Q: What surface of the target does the binder cover?

A: The target is the DNA-binding protein H-NS from Cupriavidus. A three-helix minibinder covers a largely hydrophobic, helical stretch near its N-terminus and a patch of helix and loop near its C-terminus. All structures and binding effects here come from computation, not experiment.

Q: The target sequence is: MSESEAAKTAAVAWIREQIDRLGLTFDHLVEAGCFAESEESTDAEPAEPAAPEAPPVAAAPRVVYRNAMGQTWDGTGEYPDWLQRAVNAGQSIDFYRVD

The starting binder, our first template, is: SYAKKLLFLEVAEVLSKIKKKVEILQKEFGLDFSDKIETLEDEKKAIRFVYENGSAREFRLQVKHIIEWLKNMANKLEKKLKAN

Co-folded model of the target and the binder:
Amino acid sequence: MSESEAAKTAAVAWIREQIDRLGLTFDHLVEAGCFAESEESTDAEPAEPAAPEAPPVAAAPRVVYRNAMGQTWDGTGEYPDWLQRAVNAGQSIDFYRVD
Amino acid sequence: SYAKKLLFLEVAEVLSKIKKKVEILQKEFGLDFSDKIETLEDEKKAIRFVYENGSAREFRLQVKHIIEWLKNMANKLEKKLKAN
Repeated sequence: MSESEAAKTAAVAWIREQIDRLGLTFDHLVEAGCFAESEESTDAEPAEPAAPEAPPVAAAPRVVYRNAMGQTWDGTGEYPDWLQRAVNAGQSIDFYRVD
Repeated sequence: SYAKKLLFLEVAEVLSKIKKKVEILQKEFGLDFSDKIETLEDEKKAIRFVYENGSAREFRLQVKHIIEWLKNMANKLEKKLKAN
């Protein structure tokens, strides 16, 4: 194995180690129940939309994509810049779908 | 809560460390990883936003997303490095 190939392998291994350590910390905290009390209770208001009733004709299914920063896309036209970058980096757009 | 803060700090640090490493690899091997580098920065901003403004459930799900994405990014990075 050349020194160049060894450097590439070592860099990828280091990156994977960082990801694995983070995953272990995440799993440990979840198993400890640290996020369980944050589960949404049934004390939320009954679904009472601002509008008293829906129109009689259901709108076409609305597919909305949203990232964690609150940026959205309605699924039509060209991808917004934030979504295009994510897709170019290997994300699936389905990851951002708001169902 | 204390667990949320600890996890946020580690996620932010890991994203920063990996971004710096990918930047070094881009320069060292003359490859274009700009989309990965920009997305690493975007995810760092996103996790901070969710940490500050989101529910604990939203934060947990965002961290899970980041870990899964990082694994996929590492695989793509490896393929690009080995092809060159």

Take D35F/F59V. Binder Asp35 rests on target Asn88 and Ala89, and binder Phe59 on target Phe35. Is this design a weaker or stronger partner?

A: Far weaker, by prediction. No reliable pose emerges, so the new contacts are unknown. Losing an aromatic pairing or a polar side chain could each be responsible.

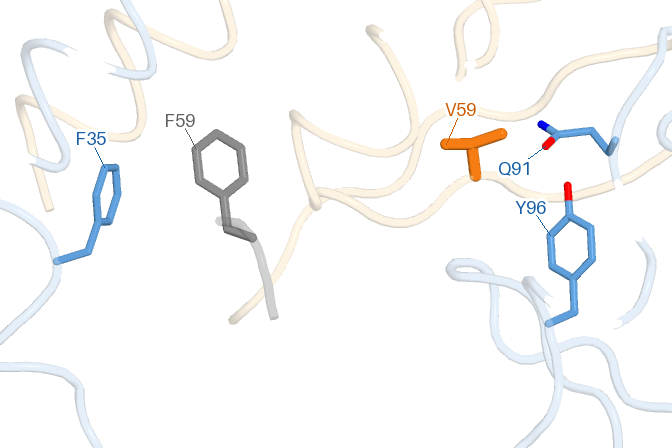
F59V overlaid on the template's pose near target Phe35, Gln91 and Tyr96, with the old side chain gray, the new one orange and target residues blue. Each close-up shows one of several predicted models, with close polar atoms joined by dashes; some don't hold up in repeat predictions, and the text doesn't count them.

Q: In E68R/K71E, Glu68 grazes target Phe95 and Lys71 lies against target Ile19. Which way does affinity move?

A: Predicted affinity stays about level. Arg68 settles on Phe95, Glu71 mostly leaves Ile19, and binder His65 loses its hydrogen bond to target Gln91. Gains and losses may cancel.

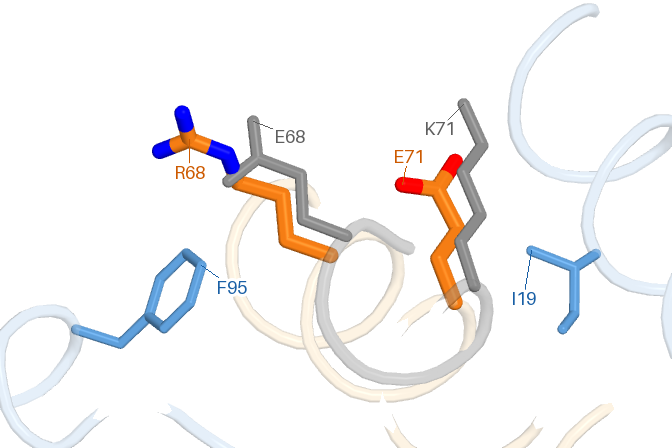
K71E and E68R with target Ile19 and Phe95.

Q: Consider E10N/V11W. Both old residues touch target Leu22, and Glu10 also hydrogen-bonds to target Thr25. Is it enhancing, reducing or neutral?

A: Affinity-reducing, as modelled. Asn10 loses that bond. Trp11 reaches target Leu22, Thr25 and Phe26, but binder Val14 and Ile18 lose contact with target Gln18 and Ile15, respectively. The bulky ring may disturb the first helix's fit.

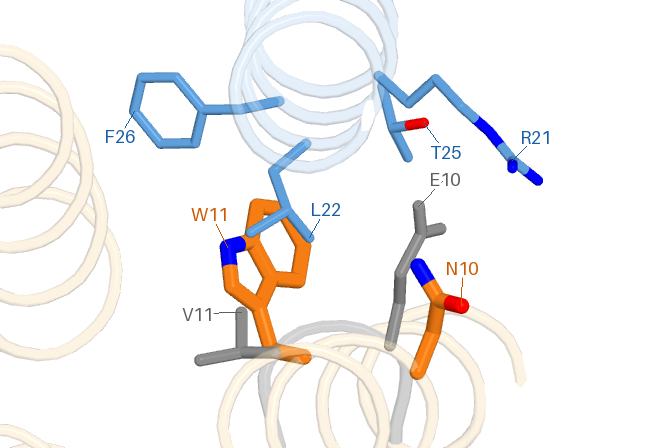
E10N and V11W with target Arg21, Leu22, Thr25 and Phe26.

Q: Tell me what R57F/L81M does. Arg57 has no lasting contact, while Leu81 packs against target Lys8 and makes a backbone hydrogen bond to it.

A: It lowers predicted affinity. Met81 keeps both interactions and Phe57 only brushes target Ser38, so the contacts don't explain the drop.

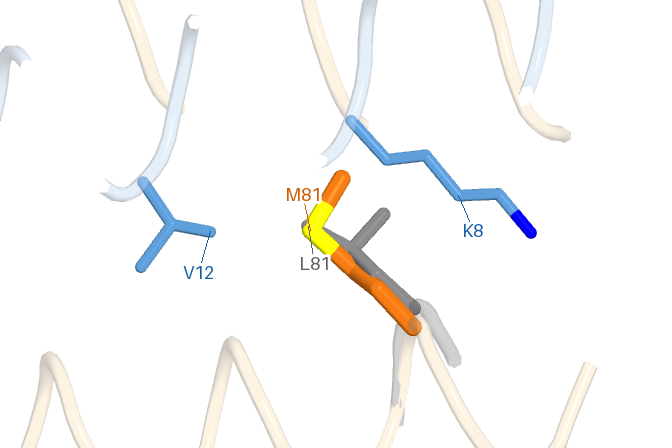
L81M with target Lys8 and Val12.

Q: With E68D/L70Y, Glu68 skims target Phe95 and Leu70 sits on target Ile19. Weaker or stronger?

A: Weaker, the prediction says. Asp68 has no stable contact, and Tyr70 stays on Ile19. Despite contacts gained elsewhere, a large polar ring may suit this aliphatic spot poorly.

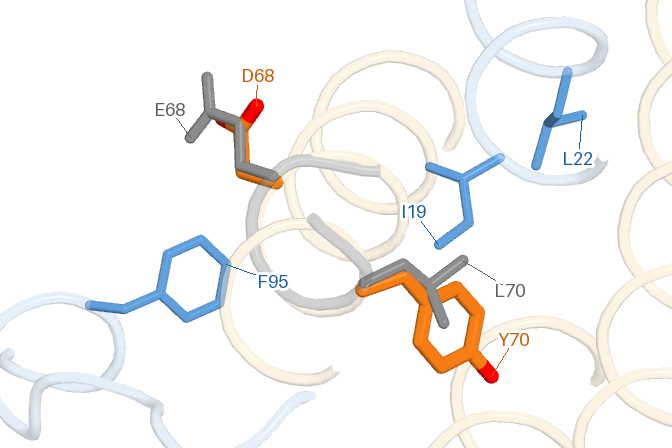
L70Y and E68D with target Ile19, Leu22 and Phe95.

Q: K36F replaces a lysine that hardly reaches target Ala89. Where does affinity go?

A: Upward, as computed, and this design becomes the template. Phe36 packs against Ala89, while binder Trp69 gains a hydrogen bond to that residue's backbone and contact with target Gly90. Binder Val50 leaves target Ala68. The ring probably covers the alanine's methyl better than a charged, flexible chain and helps seat Trp69.

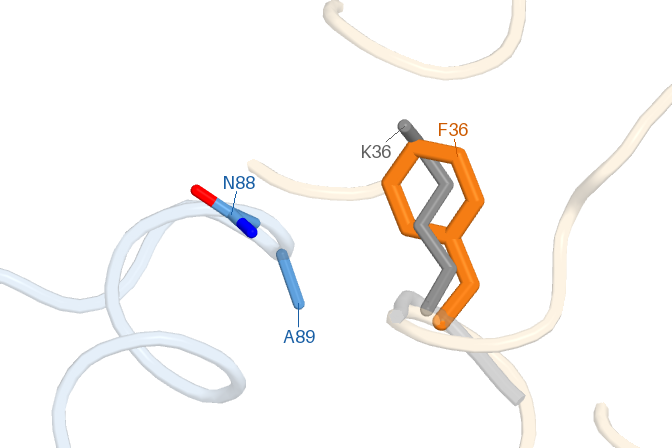
K36F with target Asn88 and Ala89.

Q: In L61Q/M73I, Leu61 makes no consistent contact, and Met73 lightly touches target Ile15 and Ala89. How would you classify it?

A: Predicted to be affinity-reducing. Gln61 stays clear of the target and Ile73 packs against Ala89. Binder Asn72 gains a hydrogen bond to target Gln91, but Glu43 and His65 lose theirs, as does Glu10 to target Thr25. The helices may have shifted.

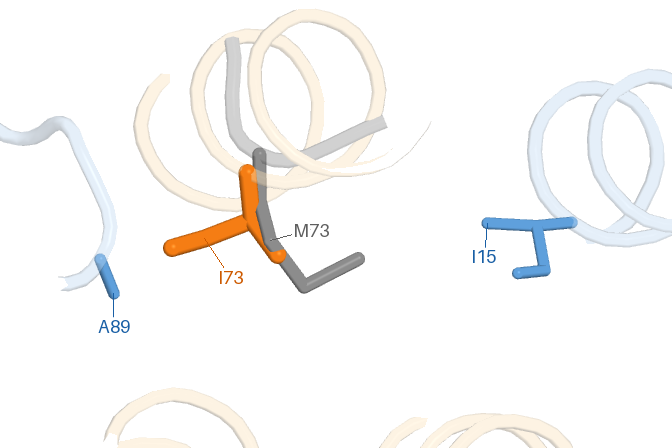
M73I with target Ile15 and Ala89.

Q: What does K17A/K21M do? Lys17 brushes target Trp14 and Gln18, and Lys21 lies across target Ala11, Trp14 and Ile15.

A: It leaves expected affinity about unchanged. Ala17 touches Trp14, and Met21 keeps the lysine's partners. This patch probably uses the side chains' carbon atoms more than their charge.

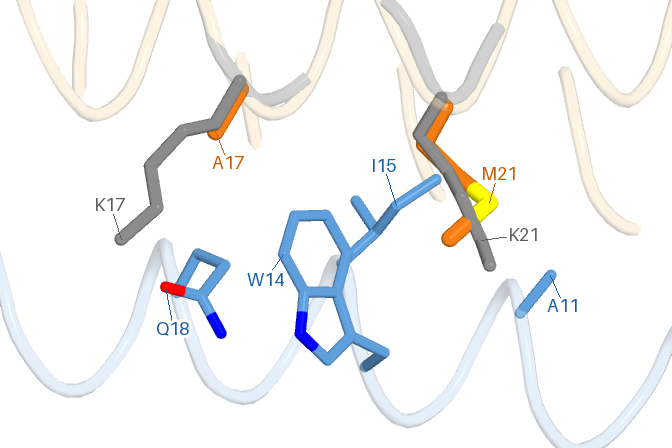
K21M and K17A with target Ala11, Trp14, Ile15 and Gln18.

Q: For E10K/R57Y, Glu10 contacts target Leu22 and hydrogen-bonds to target Thr25, while Arg57 has no regular partner. Is the design stronger or weaker?

A: Apparently neither, in the model. Lys10 keeps Leu22 but loses Thr25, and Tyr57 just grazes target Thr42. That hydrogen bond seems dispensable.

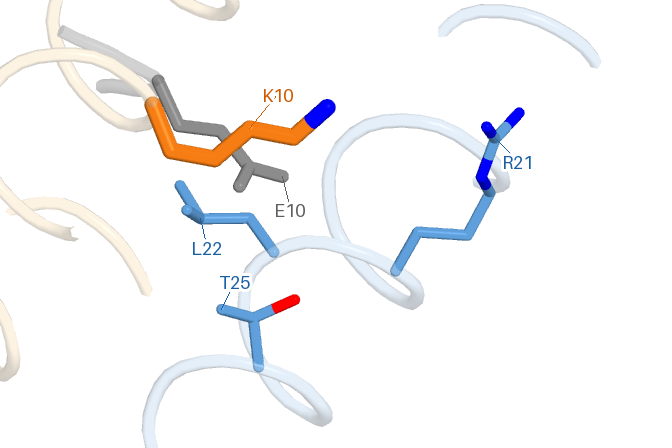
E10K with target Arg21, Leu22 and Thr25.

Q: Take D35W/L81E. Asp35 now touches target Arg85 and hydrogen-bonds to target Asn88, and Leu81 holds target Lys8. Which direction does affinity move?

A: Steeply downward, by prediction. Trp35 rests on Asn88 and target Ala89 without the hydrogen bond, and binder Phe36 comes off Ala89. Glu81 still touches Lys8, but loses the backbone bond and sits near target Glu5. Crowding and charge repulsion could both contribute.

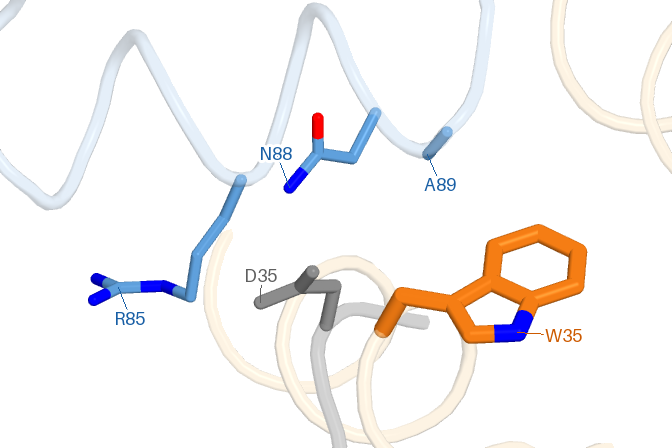
D35W with target Arg85, Asn88 and Ala89.

Q: Classify K17M/R57Q. Lys17 only skims target Trp14 and Gln18, and Arg57 has no settled contact.

A: Neutral, as computed. Met17 packs against both residues and Gln57 brushes target Glu39, while binder Asp42 loses its salt bridge to target Arg85. Both mutated positions seem peripheral.

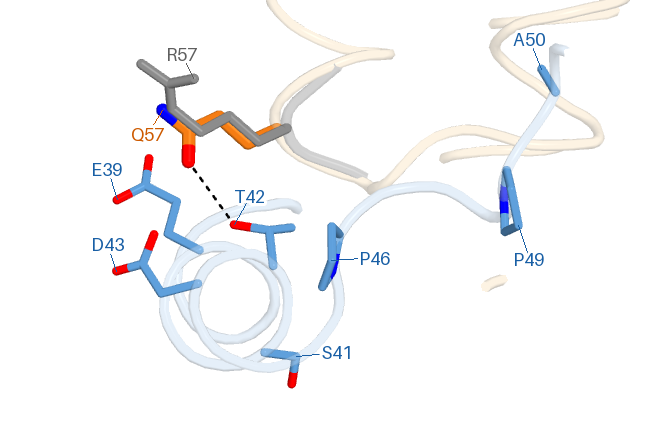
R57Q with the target stretch that includes Glu39, Ser41, Thr42 and Asp43.

Q: Tell me about I18E/H65Y. Ile18 packs against target Ile15 and Gln18; His65 touches target Phe95 and hydrogen-bonds to target Gln91.

A: It lowers modelled affinity. Tyr65 keeps those interactions and adds a hydrogen bond to target Tyr96, but Glu18 largely withdraws from its partners. Placing a charge beside hydrophobic Ile15 may cost more than the tyrosine offers, though neither mutation appears alone.

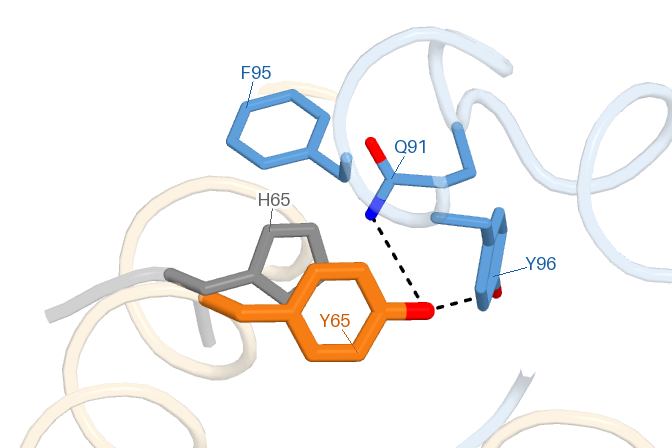
H65Y with target Gln91, Phe95 and Tyr96.

Q: In E10K/Q62Y, Glu10 contacts target Leu22 and Thr25, and Gln62 scarcely reaches target Phe95. A weaker or stronger partner?

A: Stronger, the model suggests, and both mutations enter the template. Tyr62 packs against Phe95, while Lys10 only grazes Leu22. E10K was predicted neutral alongside R57Y, so the aromatic pairing is a plausible explanation, though not an isolated one.

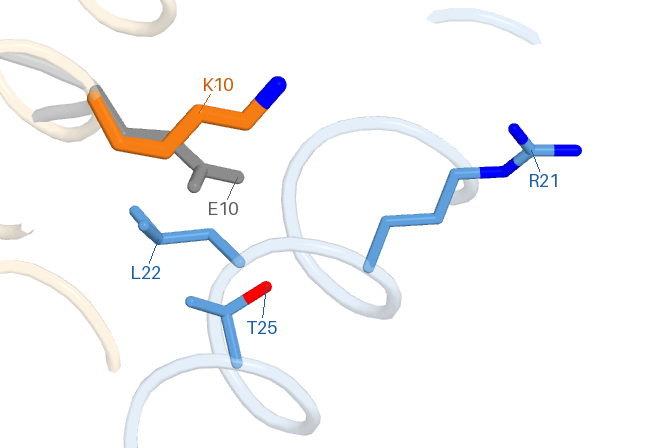
E10K with target Arg21, Leu22 and Thr25.

Q: Consider K21M/W69V. Lys21 spans target Ala11, Trp14 and Ile15. Trp69 lies on target Gly90 and Gln91 and hydrogen-bonds to the target's Ala89 backbone. Which way does affinity go?

A: Far down, as predicted. Met21 keeps Trp14 and Ile15, while Val69 retains only Gln91. Since K21M was tolerated alongside K17A, suspicion falls on W69V: valine has neither the indole's broad face nor its hydrogen-bond donor.

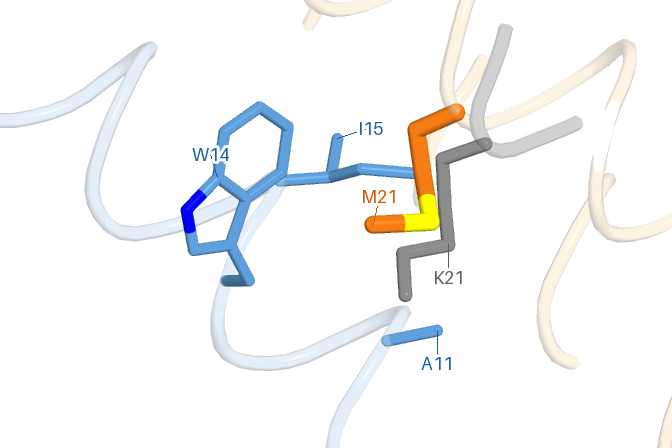
K21M with target Ala11, Trp14 and Ile15.

Q: How do you class Y62I/L81K? Tyr62 rests on target Phe95, and Leu81 on target Lys8, with its backbone hydrogen bond.

A: Strongly affinity-reducing, by computation. Ile62 leaves Phe95 and just brushes target Ala68. Lys81 has no lasting contact, perhaps because Lys8 repels it. Either loss could matter.

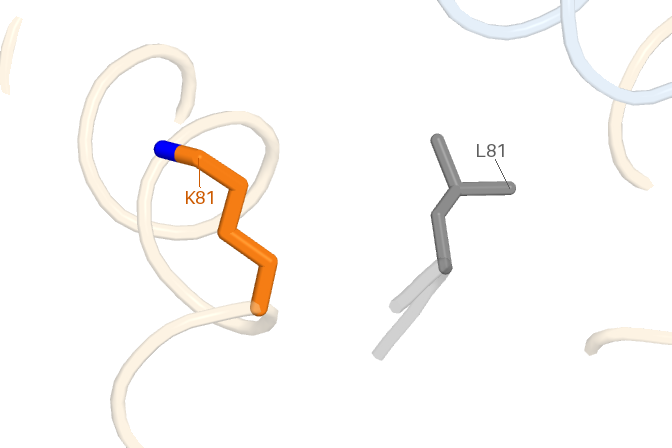
L81K, with the template overlaid on the new pose and no target residue close enough to draw.

Q: What does K64R do? Lys64 lies against target Phe26.

A: Predicted affinity is about unchanged. Arg64 lies there too, although binder Glu38 and Thr39 lose contacts with target Arg85. Either long side chain can apparently cover the ring.

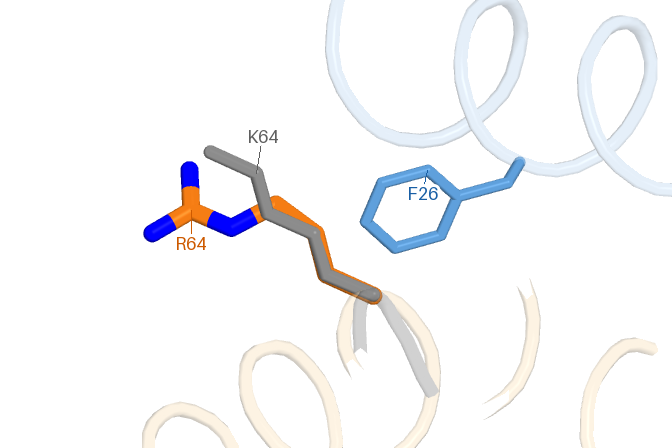
K64R with target Phe26.

Q: For E68D/K76M, Glu68 now has no regular contact, and Lys76 touches target Gly90. Is it weaker or stronger?

A: Stronger, by prediction, and the pair joins the template. Asp68 stays off the target, while Met76 covers target Ala89 as well as Gly90. Binder Glu43 gains a hydrogen bond to target Tyr96, though Thr39 and His65 lose hydrogen bonds. An uncharged chain plausibly suits these small residues, but the mutations' shares remain unknown.

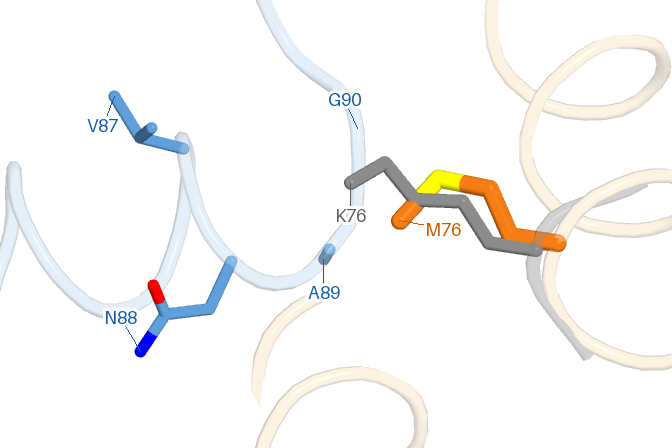
K76M with target Val87, Asn88, Ala89 and Gly90.

Q: In L70V/E78D, Leu70 sits on target Ile19, while Glu78 touches target Val12 and forms a salt bridge with target Arg16. Where does affinity move?

A: Essentially nowhere, as modelled. Val70 and Asp78 keep those interactions, probably because each is shorter but chemically similar.

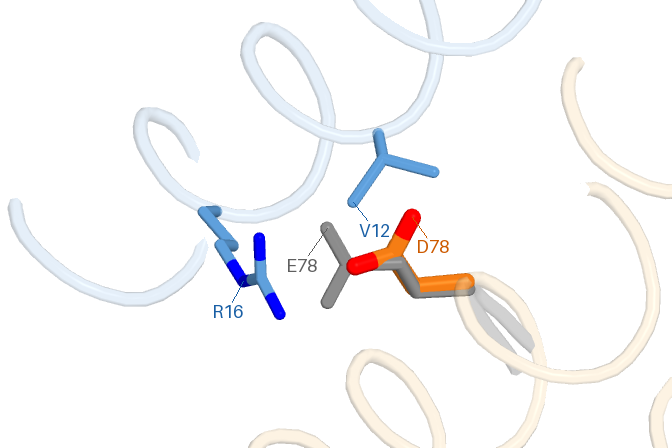
E78D with target Val12 and Arg16.

Q: Which design comes out best overall?

A: The one carrying E10K/K36F/Q62Y/E68D/K76M. Its predicted binding is far better than the starting design's, and its interface is modelled with confidence.

Its sequence is: SYAKKLLFLKVAEVLSKIKKKVEILQKEFGLDFSDFIETLEDEKKAIRFVYENGSAREFRLYVKHIIDWLKNMANMLEKKLKAN

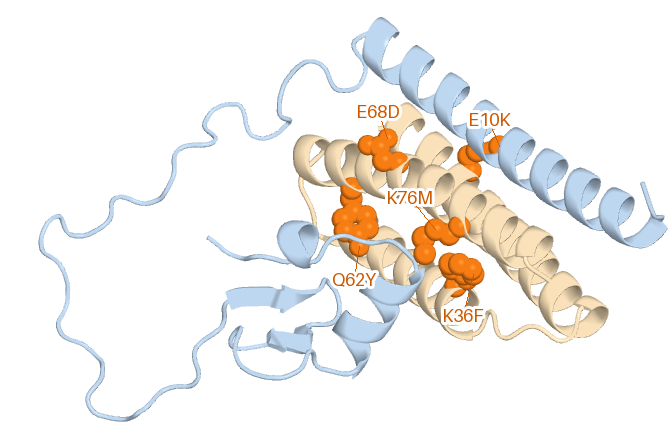
The whole final complex, with the target pale blue, the binder pale orange and side chains that differ from the start as orange spheres.

Q: What does this target want from a binder?

A: On the N-terminal surface, the predictions favor hydrophobic cover: binder Leu7, Val11, Val14, Ile18, Phe59, Val63 and Ile67 against target Ile15, Leu22, Phe26 and Phe35. Binder position 70 takes leucine or valine against target Ile19, position 78 takes an acid facing target Arg16, and Leu81 is best retained beside target Lys8.

On the C-terminal patch, they favor binder Phe36, Trp69 and Met76 around target Ala89 and Gly90, an aromatic ring at binder position 62 against target Phe95, and binder Asp35 near target Arg85 and Asn88. Of these, only Phe36 has support from a lone mutation.

Binder positions 10, 17, 21 and 64 look tolerant. Judging from paired mutations, the predictions argue against charge at 18 or 81, bulky rings at 11, 35 or 70, and smaller side chains at 59 or 69.